# Nanobody variants against an HTH LytTR-type domain

The target is an HTH LytTR-type domain-containing protein.

Target sequence: MRTVLKATCGKHSKEISVSQITHFVAEDKYVIAYYPDGVLVLNETLKALEAELADEFIRAHRKALVRRSLISMFKTRPDDSQAGEVLLLGTENWIPVSRSHSAQIKSAMGA

Starting nanobody, numbered sequentially along the chain: QVQLVESGGGMVQPGGSLRLSCAASGFTFSIILMSWVRRAPGKGPEWVSTITKSGFMKSYADSVKGRFTISRDNAKNTLYLQMNSLKPEDTALYYCTALVLIPHGSTILAYDYWGQGTQVTVSS

The predicted pose of the binder on its target:
């Protein structure tokens, strides 16, 4: 299981510890790994990352994988009662949660 | 060549509103993140807000949360910042930035591009 993610960013390769990653978001054919001081752009799938890093991360949306320990609050979206959002501690980010993933996100909360 | 041109700045009284725009052009490849960054007189850059290409995720600095709204129109390649309840401390030069990915063989090169900025002045 990886403890470091590697990516090319600009003219340099970058390595960031998996422990610093707060969440992953799919955009086009790439996955963006977020950490407090920046991002890594990965040429990997959320499906592959979810499978490898399941101990630390959980799927919130087909486009989003979030760190289990940072999930703090769930709220229903005003415009869609079957969808929600979660706040990740320390990120100021509300991450969309799909209807099909809401139960597992709620189960992961509070622990 | 990627070019970012900001507009919509100006002078406004405290409590007022402005809408900034950033027209992006010259792309062959994807812009996956766009951000607003501001620089107050005599200070370093301060991140304001970021939006993903799809609009899936929007993030704001604590200092502007609840007052500013980021959006983008991918059909027009334009980024927006709606600024409400403006305060004197919002006075700054506001820059549009873009993270652009360029595939190069088996690697991906990522570049940050910056506009020239648009001035926002909040004073009575």
């Amino acid at each position: 299981m990886r403890t470091v993610l590697k990516a090319t960013c600009g003219k340099h390769s970058k390595e960031i510890s998996v422990s610093q990653i707060t969440h992953f978001v799919a955009e086009d054919k790439y996955v963006i790994a977020y950490y407090p001081d920046g991002v890594l752009v990965l040429n990997e799938t959320l499906k592959a990352l979810e499978a490898e890093l399941a101990d630390e991360f959980i799927r919130a949306h087909r486009k989003a994988l979030v760190r289990r320990s940072l999930i703090s609050m769930f709220k229903t979206r005003p415009d869609d009662s079957q969808a929600g959002e979660v706040l990740l501690l320390g990120t100021e980010n509300w991450i969309p949660v799909s209807r099909s993933h809401s139960a597992q996100i709620k189960s992961a909360m509070g622990a | 060549q990627v070019q970012l041109v900001e507009s919509g700045g100006g002078m406004v009284q405290p409590g007022g509103s402005l809408r900034l725009s950033c027209a992006a052009s010259g792309f062959t490849f994807s812009i996956i993140l766009m951000s607003w960054v501001r620089r107050a007189p005599g200070k370093g850059p301060e991140w304001v807000s970021t939006i993903t290409k799809s609009g899936f995720m929007k993030s704001y600095a604590d200092s502007v949360k609840g007052r500013f709204t980021i959006s983008r129109d991918n059909a027009k390649n334009t980024l927006y910042l709606q600024m409400n309840s403006l305060k004197p401390e919002d006075t700054a030069l506001y820059y549009c930035t873009a993270l652009v990915l360029i595939p190069h063989g088996s690697t991906i090169l990522a570049y940050d591009y910056w506009g020239q900025g648009t001035q926002v002045t909040v004073s009575s």

All structures and binding outcomes here are predicted by computation, and none has been measured.

## 1. L33Y/F56D

L33Y/F56D, in the binder's CDR1 and CDR2 loops, is disfavored by the calculation. In the starting design, L33 rests against target I32 and V39, while F56 nestles among target V25, H61, K63, A64 and P96. The variant has no reliable docked structure. Putting a charge into that largely nonpolar patch is plausibly costly, though the bulkier tyrosine could also interfere.

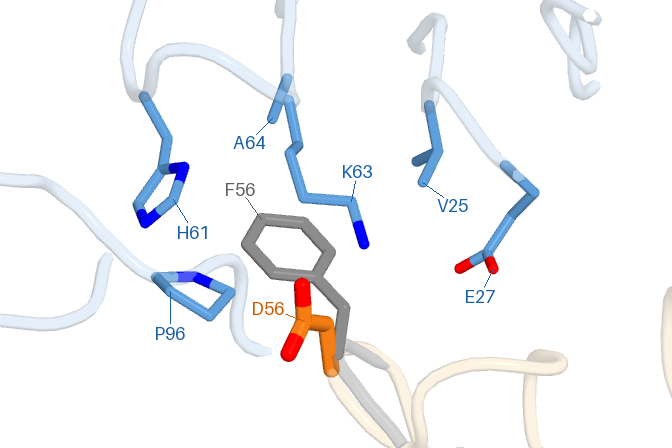
F56D overlaid on the earlier design's pose, with the old side chain gray, the new one orange, and target residues including V25, H61 and P96 blue. Only one of the repeated predictions is pictured each time, with dashes for its possible hydrogen bonds; the description keeps to bonds found in a majority of the models.

## 2. K58I/L101V

The calculation strongly favors K58I/L101V, which becomes the running best. In CDR2, K58 only grazes target N93, and I58 makes no lasting contact. In CDR3, V101 keeps leucine's contacts with target Y30 and V41. Binder I32 now reaches target Y30, and binder I108 reaches target V41. The shorter valine may let its neighbors settle closer, but either edit could supply the gain.

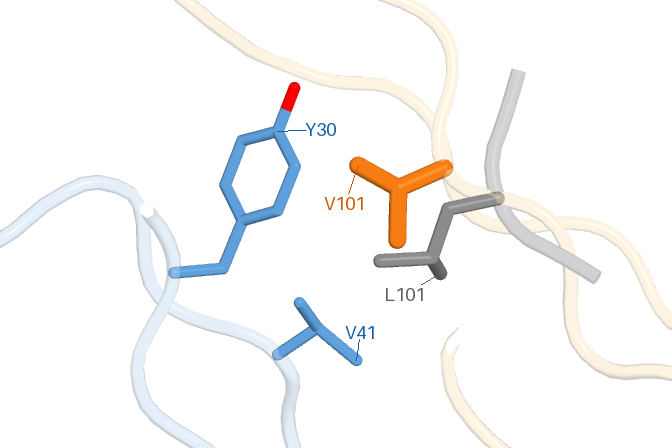
L101V beside target Y30 and V41.

## 3. L33E/I108L

L33E/I108L is strongly disfavored. In the running best, L33 touches target I32, and CDR3's I108 lies across target Y30, V41, L42 and N43. The variant cannot be placed with confidence. Glutamate seems a poor partner for a hydrophobic surface, and leucine's different branching may also matter.

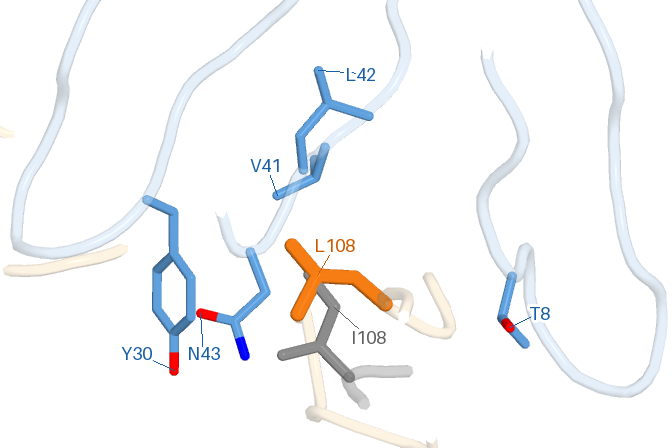
I108L overlaid on the earlier design's pose, near target Y30, V41, L42 and N43.

## 4. L33M/S106A

The calculation strongly disfavors L33M/S106A. The edits replace the leucine against target I32 and a CDR3 serine that just brushes target N43. No trustworthy complex emerges, so contacts cannot explain why such mild changes cost so much.

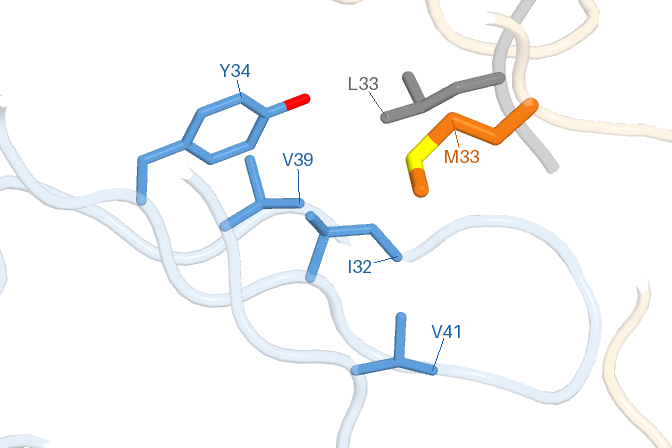
L33M with target I32, Y34, V39 and V41.

## 5. V101I/I108Y

V101I/I108Y, both in CDR3, is disfavored. I101 still meets target Y30 but loses V41. Y108 keeps target Y30, V41 and N43 and adds a hydrogen bond to the V41 backbone, while giving up L42. Two enlarged side chains may be competing for the same surface.

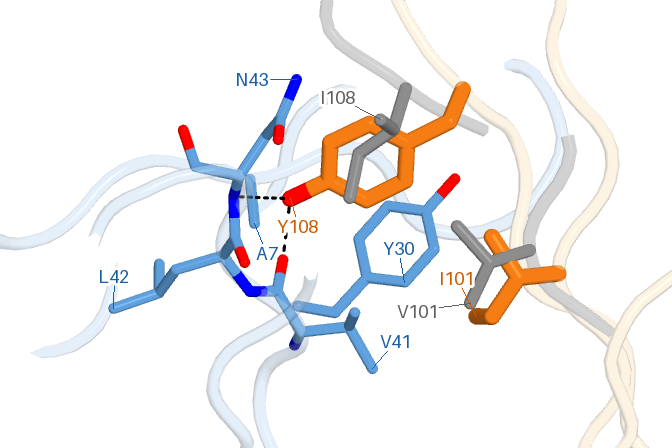
V101I and I108Y around target Y30, V41, L42 and N43.

## 6. S54R/M57T

The CDR2 pair S54R/M57T is heavily disfavored. S54 hydrogen-bonds to target E27 and K63. Arginine retains the backbone bond to E27 and forms a salt bridge with target D28, but brings its positive charge close to K63. T57 largely gives up methionine's packing against target V25, N93 and I95, and binder T52 loses target E27. The salt bridge apparently cannot repay these losses.

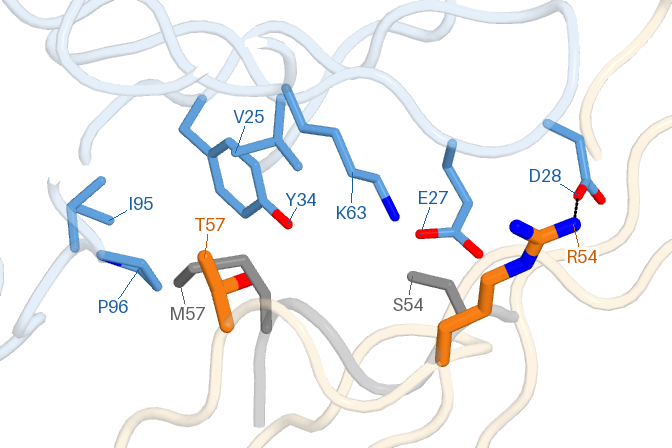
S54R and M57T with target V25, E27, D28, K63 and I95.

## 7. L33I/T107L

The calculation is indifferent to L33I/T107L, so neither edit is kept. I33 preserves the contact with target I32 and adds V39. In CDR3, T107 skims target N43, while L107 has no stable partner. Isoleucine appears to be an acceptable substitute at position 33, matching leucine in size and hydrophobicity.

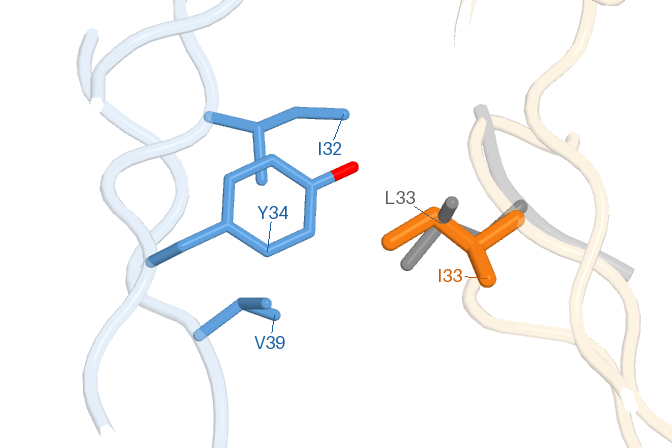
L33I beside target I32, Y34 and V39.

## 8. S30R/I32L

S30R/I32L, in CDR1, is disfavored. R30 trades serine's hydrogen bond to target D28 for a salt bridge and touches target Y30, but also approaches the positive target K29. Binder L32 keeps target Y30 and I32 and exchanges E27 for V41, which binder L99 and A110 now reach too. Charge repulsion or the altered packing may outweigh these additions.

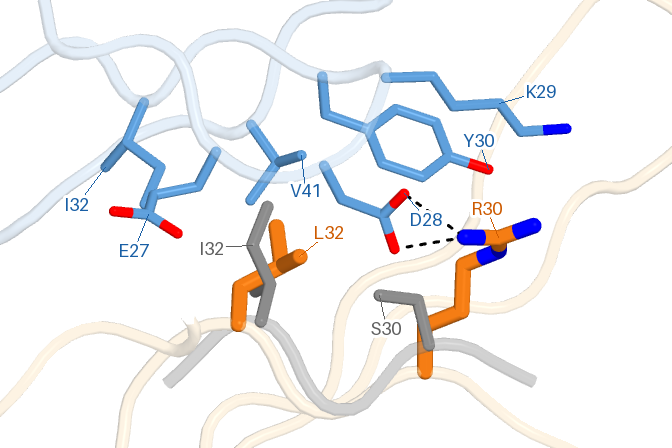
S30R and I32L with target D28, K29, Y30, I32 and V41.

## 9. F56W/Y111S

The calculation strongly disfavors F56W/Y111S. These edits alter the ring seated between target V25, H61 and P96 and remove a CDR3 ring lying against target G10. With no dependable model of the variant, the cause is uncertain: tryptophan may be too large, or serine too small.

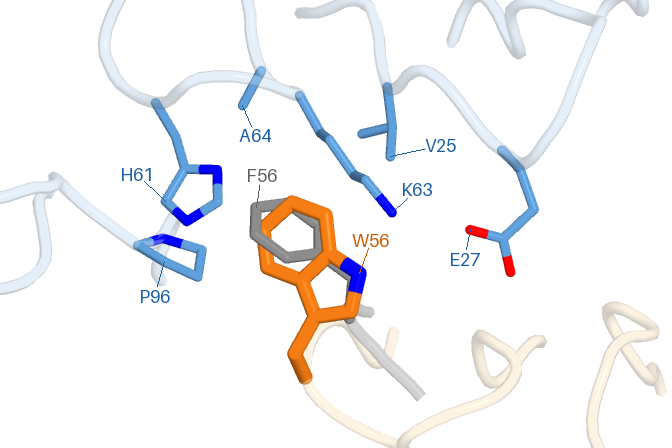
F56W among target V25, H61, K63, A64 and P96.

## 10. L33M/A110S

L33M/A110S is disfavored by a wide margin. Beforehand, L33 meets target I32, and the backbone of CDR3's A110 hydrogen-bonds to that of target G10. Afterward, the binder's placement is unresolved. Both variants containing L33M so far behave this way, which casts suspicion on the longer, more flexible methionine without isolating it.

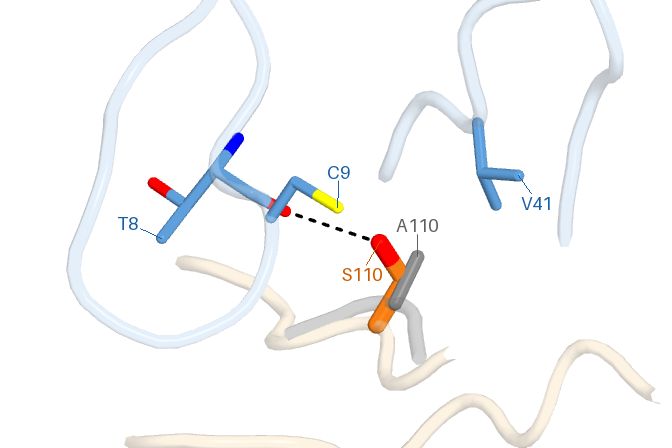
A110S near target T8, C9 and V41.

## 11. P103L/I108P

P103L/I108P is strongly disfavored. P103 has only a glancing contact with target Y30, whereas I108 covers target Y30 and V41 through N43. The variant yields no convincing complex. Proline restricts the backbone, so removing one and introducing another could reshape CDR3 as well as sacrifice isoleucine's packing.

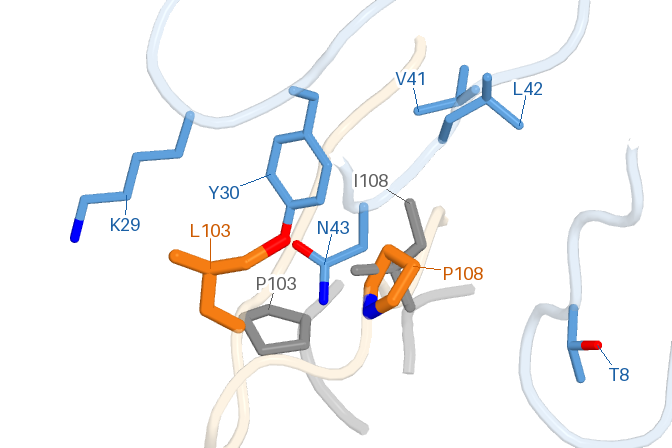
P103L and I108P with target Y30, V41, L42 and N43.

## 12. L33I/I108Y

The calculation disfavors L33I/I108Y. I33 adds target V39, and Y108 keeps isoleucine's partners while hydrogen-bonding to the target V41 backbone. However, binder I32 loses target E27 and Y30, and binder V101 loses target V41. Since L33I is tolerated in variant 7 and I108Y also appears in the disfavored variant 5, crowding by tyrosine is the likelier cause.

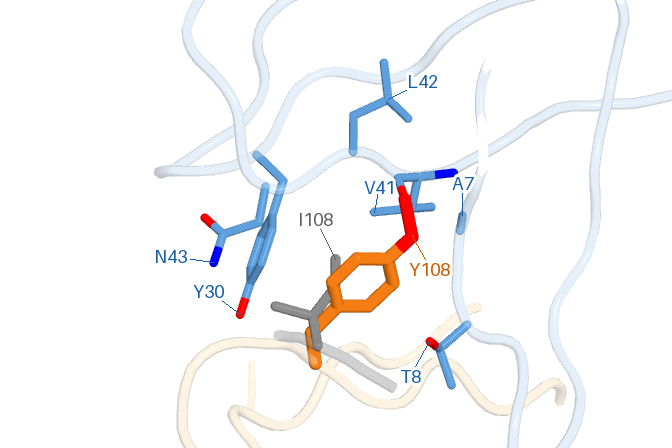
I108Y beside target Y30, V41, L42 and N43.

## 13. L109D/A110S

L109D/A110S is favored, and both CDR3 edits join the running best. Where L109 simply leans on target T8, D109 also touches G10 and hydrogen-bonds to the target backbone at C9, G10 and K11. Aspartate's carboxylate is well suited to accepting bonds from backbone NH groups.

S110 retains the main-chain bond to target G10, adds one to T8 and contacts V41. Binder S106 also gains a backbone hydrogen bond to target N43. This broader network may underlie the pair's advantage.

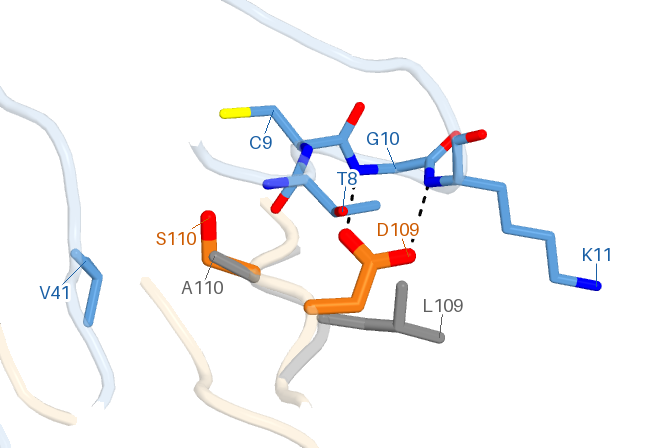
L109D and A110S with target T8, C9, G10, K11 and V41.

## 14. F56N/S106K

The calculation heavily disfavors F56N/S106K. N56 only skims target A26, E27 and K63, vacating most of phenylalanine's patch, and K106 loses the bond to target N43. Binder S54 also lets go of target K63, as binder D109 does of its bonds to target C9 and G10. A small polar side chain probably cannot replace the ring, though lysine may share the blame.

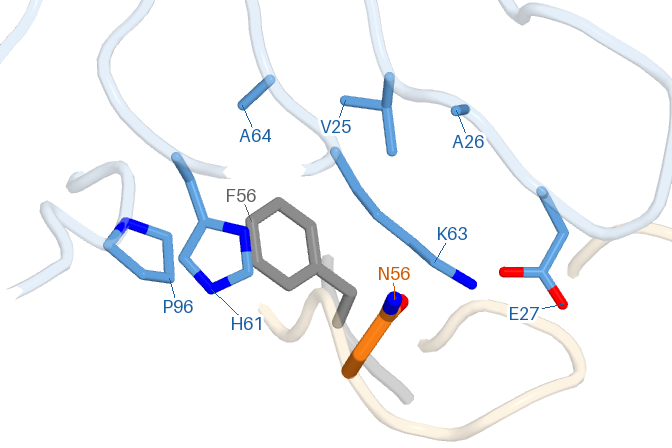
F56N with target V25, A26, E27, H61, K63 and P96.

## 15. S30G/D109G

S30G/D109G is neither favored nor disfavored, and the running best stands. G30 drops the hydrogen bond to target D28. G109 loses aspartate's bonds to the target backbone, retaining only a faint touch on T8. The contacts do not explain the tie, which cautions against crediting D109 alone for variant 13.

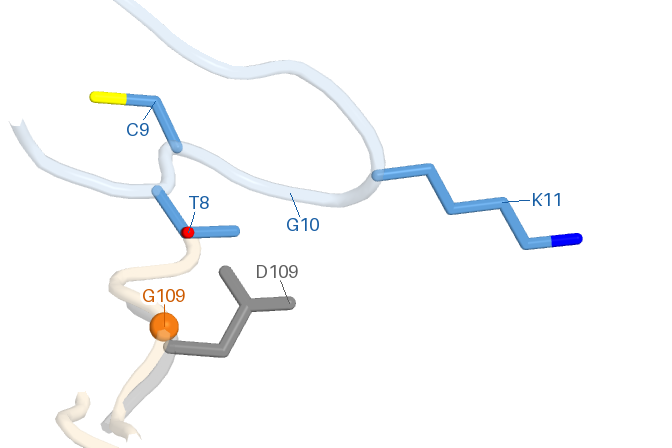
D109G beside target T8, C9, G10 and K11.

## 16. T52H/F56N

T52H/F56N, both in CDR2, is strongly disfavored. H52 lies against target V25 and E27 but swaps threonine's hydrogen bond to E27 for one to target Y34. N56 scarcely reaches target K63, and binder K65 loses its salt bridge with target E92. As in variant 14, the missing phenyl ring is a likely contributor.

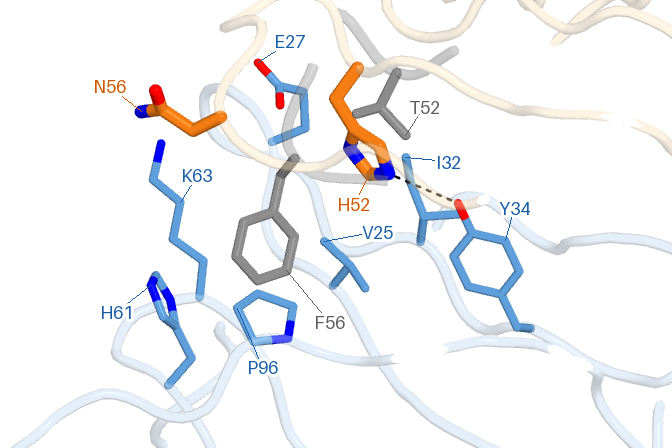
T52H and F56N with target V25, E27, Y34 and K63.

## 17. M57L/S106G

The calculation favors M57L/S106G, and both edits are carried forward. In CDR2, L57 keeps target I95 and trades V25 and N93 for Y34. In CDR3, G106 gives up the backbone bond to target N43, while binder I32 loses target E27 and Y30. The contacts offer no clear reason for the gain. Leucine may fit with less flexibility than methionine, or glycine may relax the loop.

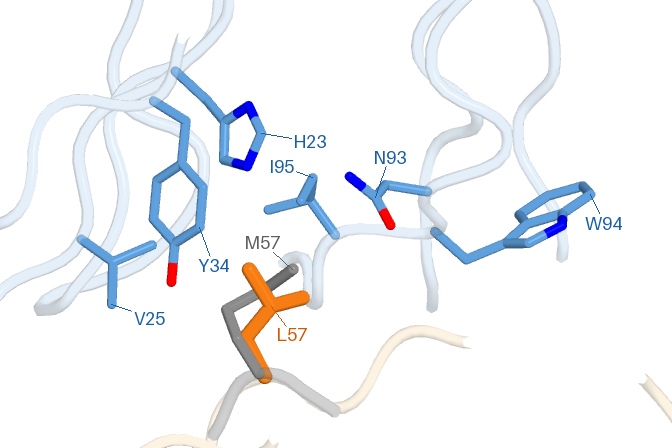
M57L among target V25, Y34, N93 and I95.

## 18. V101K/P103V

V101K/P103V, in CDR3, is sharply disfavored. K101 still meets target Y30 and V41, and V103 is as peripheral as the proline it replaces. However, binder I108 loses target V41 and L42, and binder D109 loses its bond to target C9. A charge in the hydrophobic cluster, or the loss of proline's rigidity, could unsettle the loop.

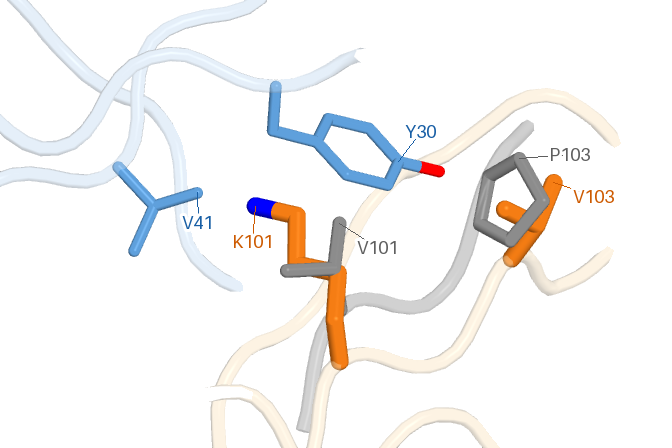
V101K and P103V near target Y30 and V41.

## 19. F56T/S110Y

The calculation strongly disfavors F56T/S110Y. Of phenylalanine's partners, T56 retains only target K63. Y110 spreads over target T8, C9, L40 and V41 and hydrogen-bonds to the V39 backbone, but loses the main-chain bond to T8. Binder S54 and K65 lose hydrogen bonds too. Tyrosine's extra packing seemingly cannot offset the vacated patch, and its bulk may carry a cost of its own.

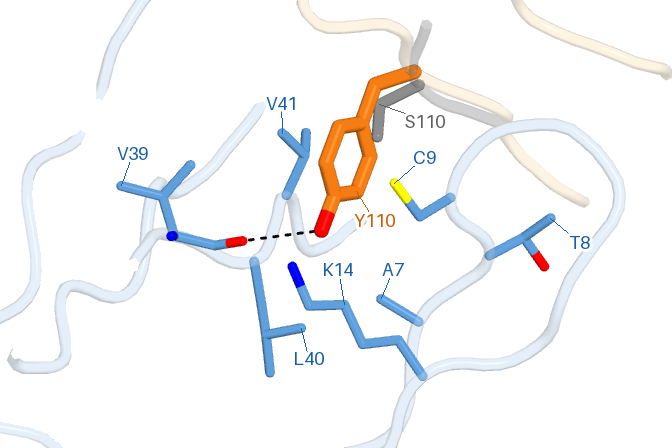
S110Y with target T8, C9, V39, L40 and V41.

## The overall best

Variant 17 is the overall best, and the calculation strongly favors it over the start. It carries M57L/K58I/L101V/S106G/L109D/A110S, and its interface is predicted with confidence.

Final sequence: QVQLVESGGGMVQPGGSLRLSCAASGFTFSIILMSWVRRAPGKGPEWVSTITKSGFLISYADSVKGRFTISRDNAKNTLYLQMNSLKPEDTALYYCTALVVIPHGGTIDSYDYWGQGTQVTVSS

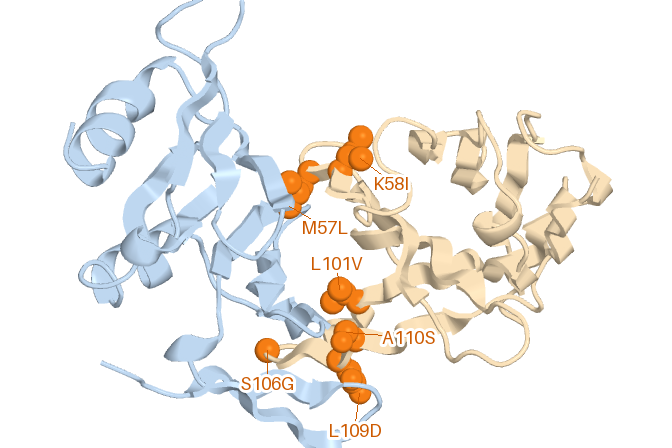
The whole final complex, with the target pale blue, the binder pale orange and side chains that differ from the start as orange spheres.

## What this target wants from a binder

Because the edits come in pairs, preferences at single positions are inferences.

In CDR2, the predictions favor phenylalanine at 56, seated against target V25, H61, K63, A64 and P96. Every variant replacing it is disfavored. Beside it, a hydrophobic L57 covers target Y34 and I95. Small hydroxyl side chains at 52 and 54 suit target E27, with S54 also reaching target K63. Binder K53 and framework K65, neither of them varied, form modelled salt bridges with target D28 and E92, respectively.

Over target Y30, I32, V39 and V41, the predictions favor branched aliphatic side chains: binder I32, leucine or isoleucine at 33, V101 and I108. Along target T8 to K11, they favor a small residue at 110 that pairs backbone to backbone. Binder D109 fits there, although a variant with glycine does about as well.

The predictions argue against charge at binder positions 33, 56 and 101, methionine at 33, tyrosine at 33 or 108, proline at 108, and arginine beside target K29 or K63. They generally favor preserving the fit of the hydrophobic patches over gaining a hydrogen bond or salt bridge with a bulkier side chain.